Redesigning an antibody Fv against YffB, one trial at a time

The target is YffB, a small protein from Pseudomonadota; the sequence used here may be one domain of it.

Target sequence: MSVTLYGIKNCSTMKKAFDWCEERGIEYAFHDYQKLGVPRERLVLWCQAVGWKTLVNTKGTTYRKLSPEQQEITTQSKAVALMLEYPSLIKRPVVEAEGQLLVGFDPALFASFVK

The binder is an antibody Fv, a VH paired with a VL, and this is where it begins:

Starting design: VH: EVQLVESGGGLIQPGGSLRLSCVVSGFTSDLYFESWIRQAPGKGLEWVSVIPLIRNINYADSVKGRFTISRDSSQNTLYLQMNSLRAEDTAVYYCARLTAANIAWGQGTLVTVSS VL: DIQMTQSPSPLSASVGDRVTITCQASQDIYITLNWYQQKPGKAPKLLIHDATSLQAGVPSRFSGSGSGTDFTFTISSLQPEDIATYYCQQGDSNPWTFGGGTKVEIK

Folding the sequences together gives this model.
Amino acid sequence: MSVTLYGIKNCSTMKKAFDWCEERGIEYAFHDYQKLGVPRERLVLWCQAVGWKTLVNTKGTTYRKLSPEQQEITTQSKAVALMLEYPSLIKRPVVEAEGQLLVGFDPALFASFVK
Amino acid sequence: EVQLVESGGGLIQPGGSLRLSCVVSGFTSDLYFESWIRQAPGKGLEWVSVIPLIRNINYADSVKGRFTISRDSSQNTLYLQMNSLRAEDTAVYYCARLTAANIAWGQGTLVTVSS
Amino acid sequence: DIQMTQSPSPLSASVGDRVTITCQASQDIYITLNWYQQKPGKAPKLLIHDATSLQAGVPSRFSGSGSGTDFTFTISSLQPEDIATYYCQQGDSNPWTFGGGTKVEIK
Repeated sequence: MSVTLYGIKNCSTMKKAFDWCEERGIEYAFHDYQKLGVPRERLVLWCQAVGWKTLVNTKGTTYRKLSPEQQEITTQSKAVALMLEYPSLIKRPVVEAEGQLLVGFDPALFASFVK
Repeated sequence: EVQLVESGGGLIQPGGSLRLSCVVSGFTSDLYFESWIRQAPGKGLEWVSVIPLIRNINYADSVKGRFTISRDSSQNTLYLQMNSLRAEDTAVYYCARLTAANIAWGQGTLVTVSS
Repeated sequence: DIQMTQSPSPLSASVGDRVTITCQASQDIYITLNWYQQKPGKAPKLLIHDATSLQAGVPSRFSGSGSGTDFTFTISSLQPEDIATYYCQQGDSNPWTFGGGTKVEIK
């Protein structure tokens, strides 16, 4: 079984997720958007599976710095384009395990998701 | 090539329960999502449920609270637990696997809900 | 939910005819639209994904076009084995929704 965490390394939420896995001896891979880029095909599949509204972080500073035109997101294609250009718009972490996703870090859900 | 084989269909009285199974083999995608789709006799296709995330499992309004989708990754098996069955649940039930490249379908299993 | 309106339904045509089926989404779904063929007693078969991309092994007489809300499926020269019901399906948001189907018959 493999667990993959997607995100940006220097983020307090990501550190909590890393620490949680390490404290429990859970092996995981980390896909750092800054080193490897946002994986476009996976991003599209994530949007198809859970909806782009679940993935886009509209409460952070990156969203607030967008122009009013950019902030008006009404389609998956626009959401994908923005998340590719500004990876910090993707809610962190995105977690893949056994062909399933978890968006965000919640210890109770994480425990049930990974075991 | 993905193969999906449904089983567990049959005749049941209204108010009864059935559990459908879908055994998946042959495909080696590292990311996929699974779904149940149904087709009432002589009718079109209706989405029932998709399992991408524990928290974000989605159900059609007509089955919420009665049906539960679940997965046993160790056996590559998808389940649909159907409770409080109604005549309008009569249909052929298909499992499907969504990847970035395609959607694969099983052959279907018939559920008939009749007095 | 995204409504998918499919037309015509049904459709009768002669062998060799060009057959066109349209599908309209109630909101912008970009290109996230699939076309299926279903023969009686069989599971649906994916013919076209992402509006225009032909699945491997699908004859070239089948094609798709469109983006946004308006999509078209075409059989350039109808063959006897193409008698089936055709469905469009959006995969942009949950729940996935299907068109009502177009039953294609040979007259």

Residues are numbered sequentially along each chain as shown. Every structure and every binding outcome below is computed, not observed at the bench.

In the starting model, VH does most of the work. Its Leu31, Phe33 and Leu98 gather around the target's Leu45, and Phe33 also reaches the target's Ala49, as does Pro52. Ile54 rests on the target's Phe113, Tyr32 sits against its Gly99, and Asp30 forms a salt bridge with its Arg42. The site is therefore a greasy patch with charged groups at its edge. Each trial starts from the best design so far, and a variant replaces it only if it is predicted to bind better.

The first trial combines four mutations: in VH, proline 52 to glutamate, asparagine 56 to aspartate and leucine 98 to glycine; in VL, threonine 32 to serine. Their joint effect on binding is predicted to be unfavorable, so the starting design stays. Pro52 had been against the target's Ala49 and Leu98 against its Leu45, while Asn56 and VL Thr32 had no steady contact. The variant's modelled placement is too uncertain to read new contacts from. A likely reason is that a charge at 52 and a missing side chain at 98 both weaken a nonpolar surface.

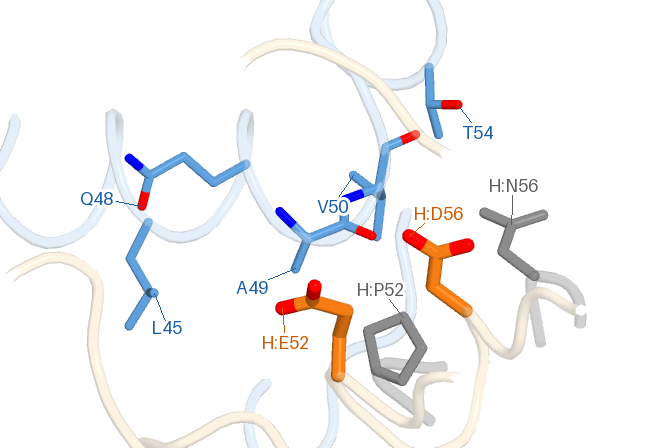
VH proline 52 to glutamate and asparagine 56 to aspartate, with the variant laid onto the earlier design's pose: old side chains gray, new ones orange, and target residues including Leu45, Gln48 and Ala49 blue. Dashes in these pictures mark polar contacts in a single prediction; only those that persist from model to model count as bonds in the text.

The second trial pairs VH phenylalanine 33 to isoleucine with VL tyrosine 30 to aspartate. Given these mutations, the variant is expected to surpass the starting design by a wide margin, and it becomes the best design so far. Ile33 keeps Phe33's contacts with the target's Leu45 and Ala49 and adds Gln48. VL Tyr30 only grazed the target, whereas Asp30 sits against Thr75 and Ser77 and hydrogen-bonds to Ser77. The pose shifts too, and VL Asp92 now lies against Thr75, its side chain bonding to the backbone of Gln76. The small polar aspartate probably suits this polar loop, though the trial cannot separate the two mutations.

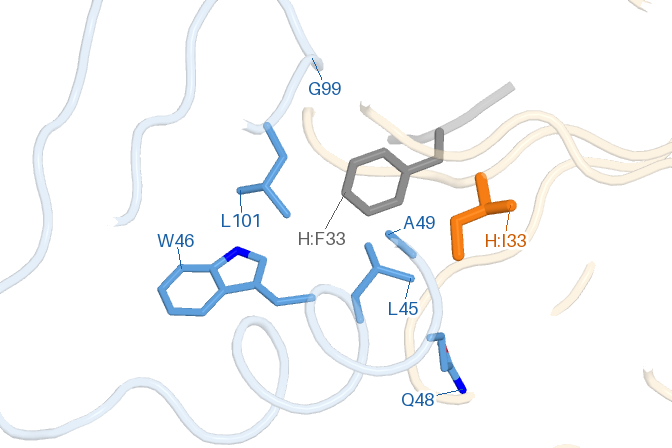
VH phenylalanine 33 to isoleucine, with target residues including Leu45, Gln48 and Ala49.

Next come VH aspartate 30 to serine and VL threonine 32 to asparagine. With both in place, the best design so far is predicted to remain much the better binder, so it is kept. VH Asp30 holds a salt bridge with the target's Arg42; VL Thr32 makes only light contact with Gln76 and Ser77. The variant has no reliable modelled pose, but serine carries no charge, so losing the pairing with Arg42 is a plausible part of the problem.

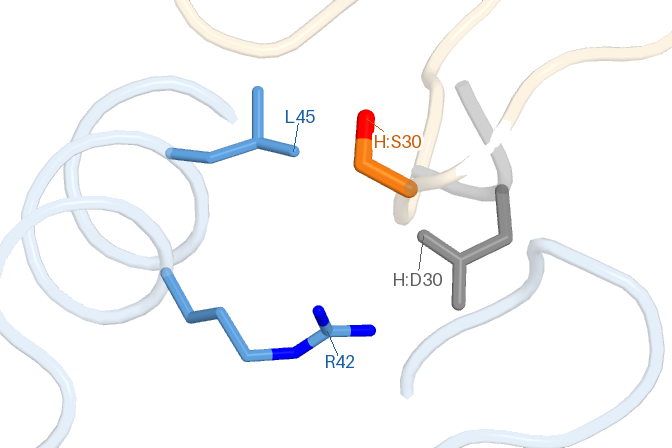
VH aspartate 30 to serine, with the target's Arg42 and Leu45.

The fourth trial changes VH tyrosine 32 to leucine and VL aspartate 92 to methionine. The predicted effect on binding is strongly unfavorable, and the best design so far stands. Tyr32 has only a light touch on the target's Leu45 at this stage. VL Asp92 does more, lying against Thr75 and hydrogen-bonding to the backbone of Gln76. The model gives no dependable placement for the variant. Methionine lacks aspartate's charged, polar group, which may be why it fits this loop poorly.

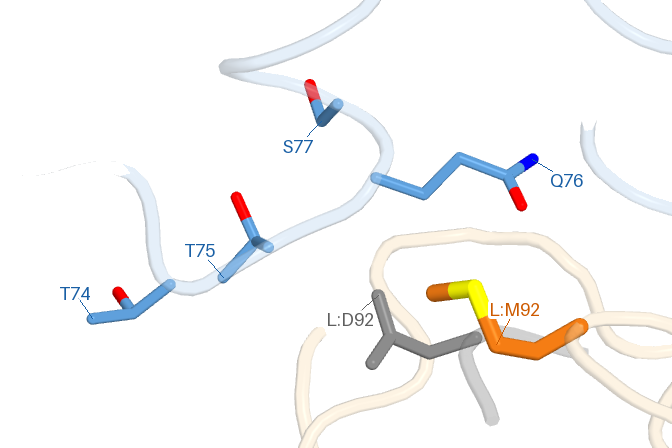
VL aspartate 92 to methionine, with the target's Thr74, Thr75, Gln76 and Ser77.

In the fifth trial, VH leucine 53 becomes alanine and VL aspartate 92 becomes glutamine. The variant is expected to fall short of the best design so far, which carries on unchanged. Ala53 still rests on the target's Gln100 and Leu101, as Leu53 did. VL Gln92 lies against Gln76 and Ser77, but its hydrogen bond to Gln76 now comes from its own backbone, and the contact with Thr75 goes. VH Leu31 gains Gln100 and Leu101, while Ile33 loses Gln48 and VL Asp28 loses Thr75. With contacts both gained and lost, the model does not single out a cause.

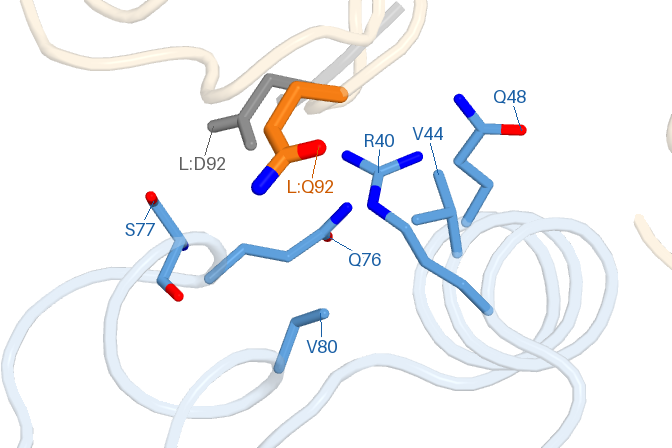
VL aspartate 92 to glutamine, with the old binder laid onto the new pose and target residues including Gln48, Gln76 and Ser77.

The sixth trial makes four VH mutations: tyrosine 32 to serine, isoleucine 33 to valine, proline 52 to threonine and leucine 53 to isoleucine. If all four go ahead, the best design so far is predicted to stay far ahead, and it is retained. Ile33 covers the target's Leu45, Gln48 and Ala49, Pro52 meets Ala49, and Leu53 meets Gln100 and Leu101. No trustworthy pose emerges for the variant. Three of the four side chains become smaller or more polar, so a thinner nonpolar contact is a reasonable guess, with no way to apportion blame.

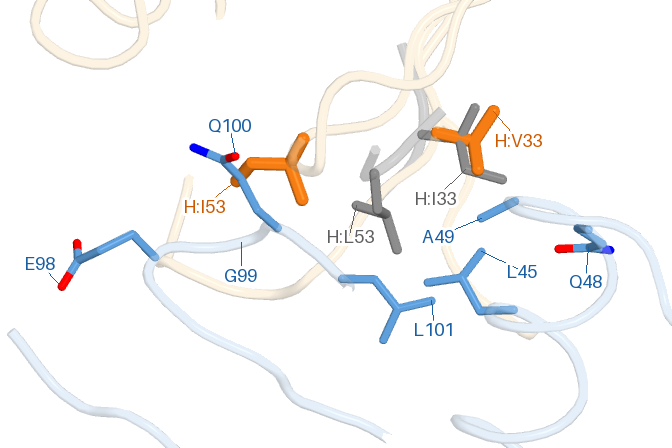
VH leucine 53 to isoleucine and isoleucine 33 to valine, with the variant laid onto the earlier design's pose and target residues including Leu45, Ala49, Gln100 and Leu101.

Now VH arginine 55 changes to aspartate and VL aspartate 92 to leucine. The predicted effect on binding is unfavorable, and the best design so far holds its place. Arg55 lies along the target's Leu109, while Asp55 just brushes Gln100. VL Leu92 gives up Thr75 and the bond to Gln76's backbone for a faint touch on Gln48. The pose moves, and VH Ile33 and Pro52 both lose Ala49. VL Asp30 does pick up a hydrogen bond to Gln76's backbone, but that seems not to compensate for the nonpolar contact lost.

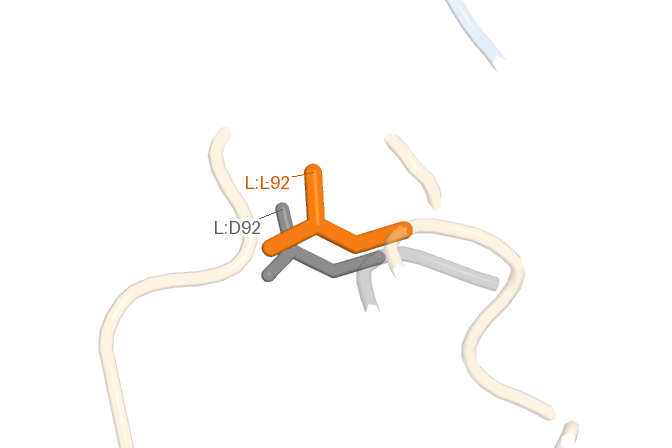
VL aspartate 92 to leucine, with the old binder laid onto the new pose and no target residue close enough to be drawn.

The eighth trial joins VH proline 52 to alanine with VL threonine 32 to lysine. The variant is expected to fall far short of the best design so far, which remains in use. Ala52 still meets the target's Ala49, and Lys32 only skims Ser77. The larger changes lie elsewhere: VL Asp92 loses both Thr75 and its bond to Gln76's backbone, and VL Trp96 comes away from Gln48. The bulkier, charged lysine may disturb the VL side, but the contacts do not prove it.

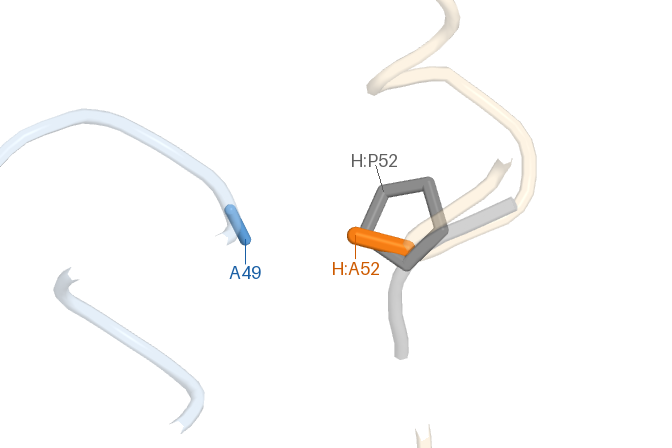
VH proline 52 to alanine, with the old binder laid onto the new pose and the target's Ala49.

Two prolines arrive together in the ninth trial: VH leucine 31 to proline and VL aspartate 92 to proline. With these in place, the best design so far is predicted to be the better binder by a wide margin, and it stays. Leu31 lies against the target's Arg42, Leu45 and Glu96, and VL Asp92 keeps its contacts at Thr75 and Gln76. The variant's pose cannot be relied on. Proline is rigid and cannot replace aspartate's polar group, so both sites probably suffer.

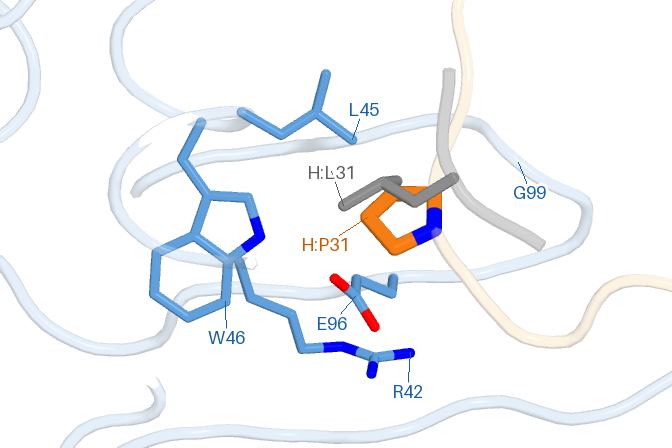
VH leucine 31 to proline, with target residues including Arg42, Leu45 and Glu96.

The tenth trial sets VH leucine 31 to threonine beside VL isoleucine 31 to valine. The predicted effect on binding is strongly unfavorable, leaving the best design so far as it was. VH Leu31 again brings its contacts with Arg42, Leu45 and Glu96, while VL Ile31 merely grazes Ser77. The modelled pose is unclear, but threonine is smaller and more polar than leucine, which likely suits the target's Leu45 less well.

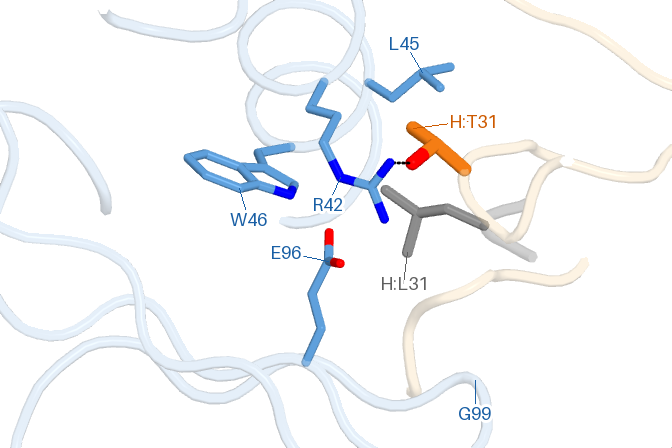
VH leucine 31 to threonine, with target residues including Arg42, Leu45 and Glu96.

The eleventh trial changes VH isoleucine 33 to glutamine, leucine 98 to tyrosine and threonine 99 to tyrosine, along with VL isoleucine 31 to threonine. The variant is expected to fall far short of the best design so far, which is kept. Ile33 is the main contact here, against Leu45, Gln48 and Ala49; the other three only touch the target lightly. The variant cannot be placed with confidence. Polar glutamine in a greasy spot and two bulky tyrosines nearby could each contribute.

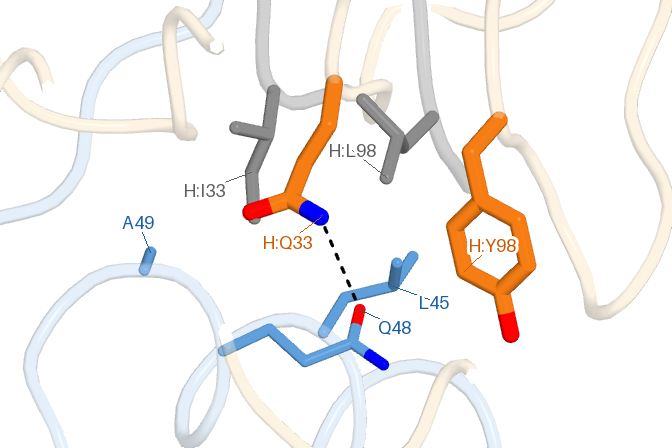
VH isoleucine 33 to glutamine and leucine 98 to tyrosine, with the target's Leu45, Gln48 and Ala49.

In the twelfth trial, VH aspartate 30 becomes tyrosine and threonine 99 becomes histidine, while VL isoleucine 31 becomes threonine and aspartate 92 becomes alanine. If these go ahead, the best design so far is predicted to remain much the stronger binder, so nothing is carried forward. Two polar anchors are at stake: VH Asp30's salt bridge with the target's Arg42, and VL Asp92's bond to Gln76's backbone. Neither tyrosine nor alanine carries the negative charge, which fits the prediction, although the pose is unresolved.

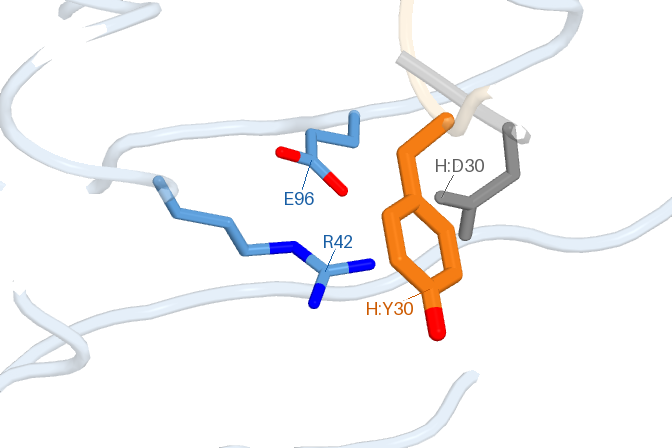
VH aspartate 30 to tyrosine, with the target's Arg42 and Glu96.

The thirteenth trial has VH isoleucine 33 to methionine and threonine 99 to isoleucine. The predicted effect on binding is strongly unfavorable, and the best design so far continues. Ile33 has its usual contacts with Leu45, Gln48 and Ala49, and Thr99 lightly touches Leu45 and Gln48. Both replacements are nonpolar, so lost greasiness is not an obvious explanation, and without a dependable pose the reason stays open.

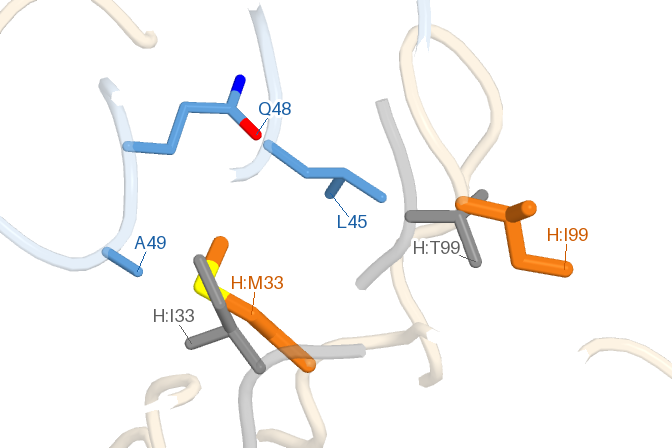
VH isoleucine 33 to methionine and threonine 99 to isoleucine, with the target's Leu45, Gln48 and Ala49.

The fourteenth trial puts VH leucine 31 to phenylalanine together with leucine 53 to alanine. The variant is expected to surpass the best design so far, and it takes over that role. Phe31 keeps the target's Arg42, Leu45 and Glu96 and adds Trp46. Ala53 gives up Gln100 and Leu101 for a slight touch on Val50, but Pro52 takes up those two residues and Ile54 gains Leu102. The larger aromatic ring at 31 probably helps by covering more surface, though the change at 53 comes with it.

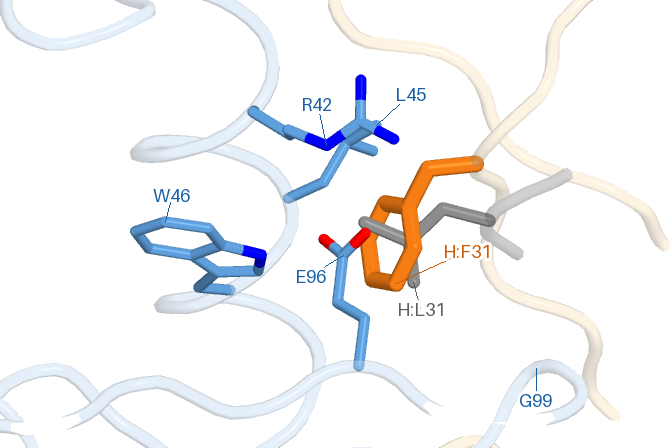
VH leucine 31 to phenylalanine, with target residues including Arg42, Leu45, Trp46 and Glu96.

The fifteenth trial tests VH arginine 55 to leucine and alanine 100 to lysine. With both in place, the best design so far is predicted to be matched rather than beaten, so it stays. Leu55 makes only passing contact with Val50 and Thr54, where Arg55 had nothing steady. Lys100 keeps Ala100's place against the target's Glu41 and adds a salt bridge to it. Perhaps the cost of stripping water from the charges offsets that gain.

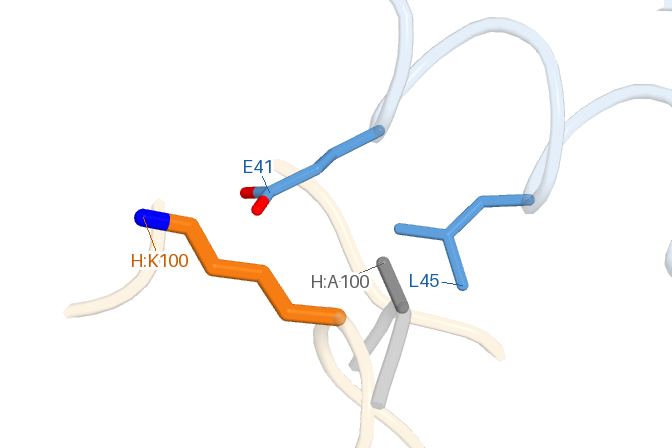
VH alanine 100 to lysine, with the target's Glu41 and Leu45.

Four VH mutations make up the sixteenth trial: proline 52 to leucine, arginine 55 to asparagine, leucine 98 to glutamine and threonine 99 to serine. Their predicted effect on binding is favorable, and the variant becomes the best design so far. Leu52 keeps Ala49 but drops Gln100 and Leu101. Gln98 now sits firmly against Leu45 and hydrogen-bonds to Gln48; Asn55 and Ser99 touch only lightly. As the pose shifts, Phe31 gains Ala49 and Gln100. There are costs: VH Asp30 comes near the like-charged Glu96, and VL Asp28 and Asp30 lose some packing. Gln98's polar match with Gln48 is a likely benefit, but not an isolated one.

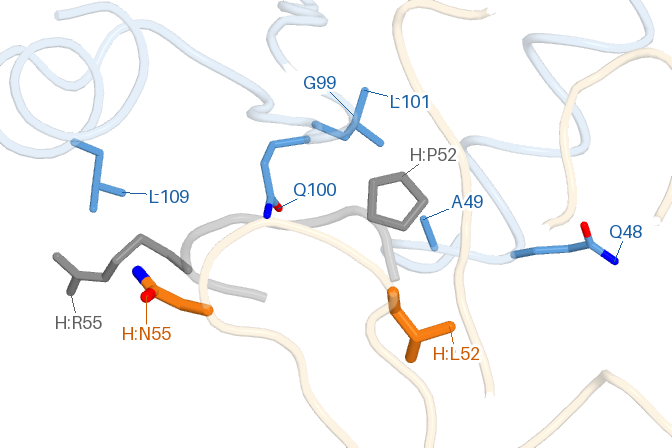
VH proline 52 to leucine and arginine 55 to asparagine, with target residues including Gln48, Ala49, Gln100 and Leu109.

The seventeenth trial combines VH serine 29 to arginine with leucine 52 to phenylalanine. The variant is expected to fall far short of the best design so far, which is kept. Phe52 covers both Gln48 and Ala49, and Arg29 grazes Ser2, Glu98 and Gly99. Yet the pose shifts: Phe31 loses Trp46, Ile33 loses Ala49, and Ile54 loses its backbone hydrogen bond to Gln100. New contacts at the target's Arg40 and Glu41 do not seem to make up for this. Phenylalanine's bulk at 52 may push its neighbors out of place.

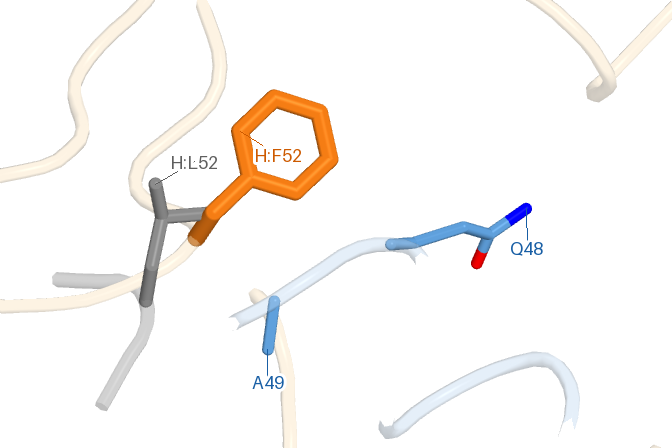
VH leucine 52 to phenylalanine, with the target's Gln48 and Ala49.

The eighteenth trial alters four VH positions: phenylalanine 31 to leucine, isoleucine 33 to phenylalanine, leucine 52 to isoleucine and glutamine 98 to glutamate. If they go ahead together, the best design so far is predicted to remain far the better binder, and it stands. Phe31 now spans Leu45, Trp46, Ala49, Glu96, Gln100 and Leu101, and Gln98 bonds to Gln48. The variant has no firm pose. Leucine offers less surface than phenylalanine at 31, and glutamate brings a charge to 98; either could matter.

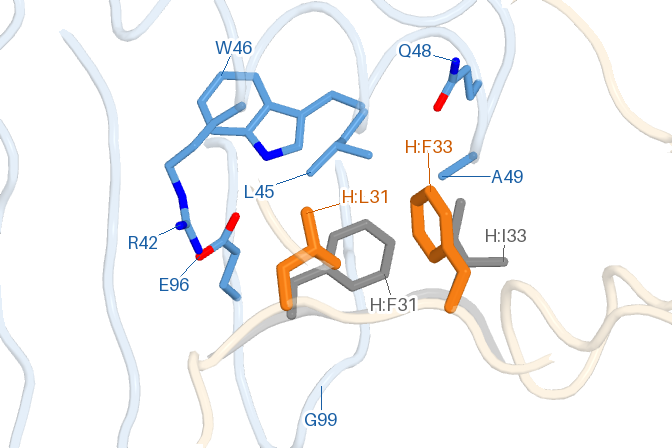
VH phenylalanine 31 to leucine and isoleucine 33 to phenylalanine, with target residues including Leu45, Trp46, Ala49 and Glu96.

The overall best is therefore the variant from the sixteenth trial, predicted to bind far better than the starting design.

Final design: VH: EVQLVESGGGLIQPGGSLRLSCVVSGFTSDFYIESWIRQAPGKGLEWVSVILAINNINYADSVKGRFTISRDSSQNTLYLQMNSLRAEDTAVYYCARQSAANIAWGQGTLVTVSS VL: DIQMTQSPSPLSASVGDRVTITCQASQDIDITLNWYQQKPGKAPKLLIHDATSLQAGVPSRFSGSGSGTDFTFTISSLQPEDIATYYCQQGDSNPWTFGGGTKVEIK

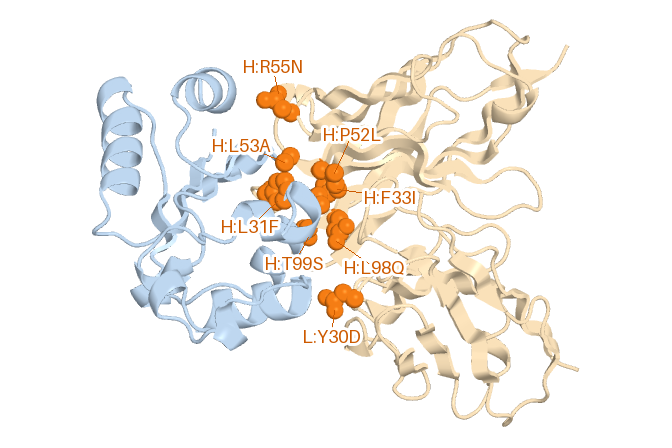
The whole final complex, with the target pale blue, the binder pale orange, and the side chains that differ from the start shown as orange spheres.

What this target wants, as far as the predictions go, is a well-fitted nonpolar center on VH with polar contacts around it. At VH 31 they favor a large aromatic: phenylalanine appears in a winning combination, while proline, threonine and a return to leucine all appear in losing ones. At 33 they favor isoleucine, which meets Leu45 and Ala49; valine, methionine, glutamine and phenylalanine all belong to variants that fall behind it. At 52, leucine against Ala49 does best, and glutamate, threonine, alanine, phenylalanine and isoleucine are best avoided. Ile54, never mutated, reaches Leu102, Leu109 and Phe113 and looks worth keeping.

Around that center, the predictions favor glutamine at VH 98, where it can bond to Gln48, over glycine, tyrosine or glutamate, and a small polar residue at 99 over a bulky one. Aspartate looks worth keeping at VH 30, though it ends up uncomfortably near Glu96. On VL, aspartate 30 suits the polar loop at Thr75, Gln76 and Ser77. Every replacement of VL Asp92 sits in a losing variant, but that residue is not among the main contacts of the final model, so its role there is less certain. An added salt bridge, as with lysine at VH 100, is not a predicted gain by itself. Since every trial combines mutations, these are leanings for each position, not isolated effects.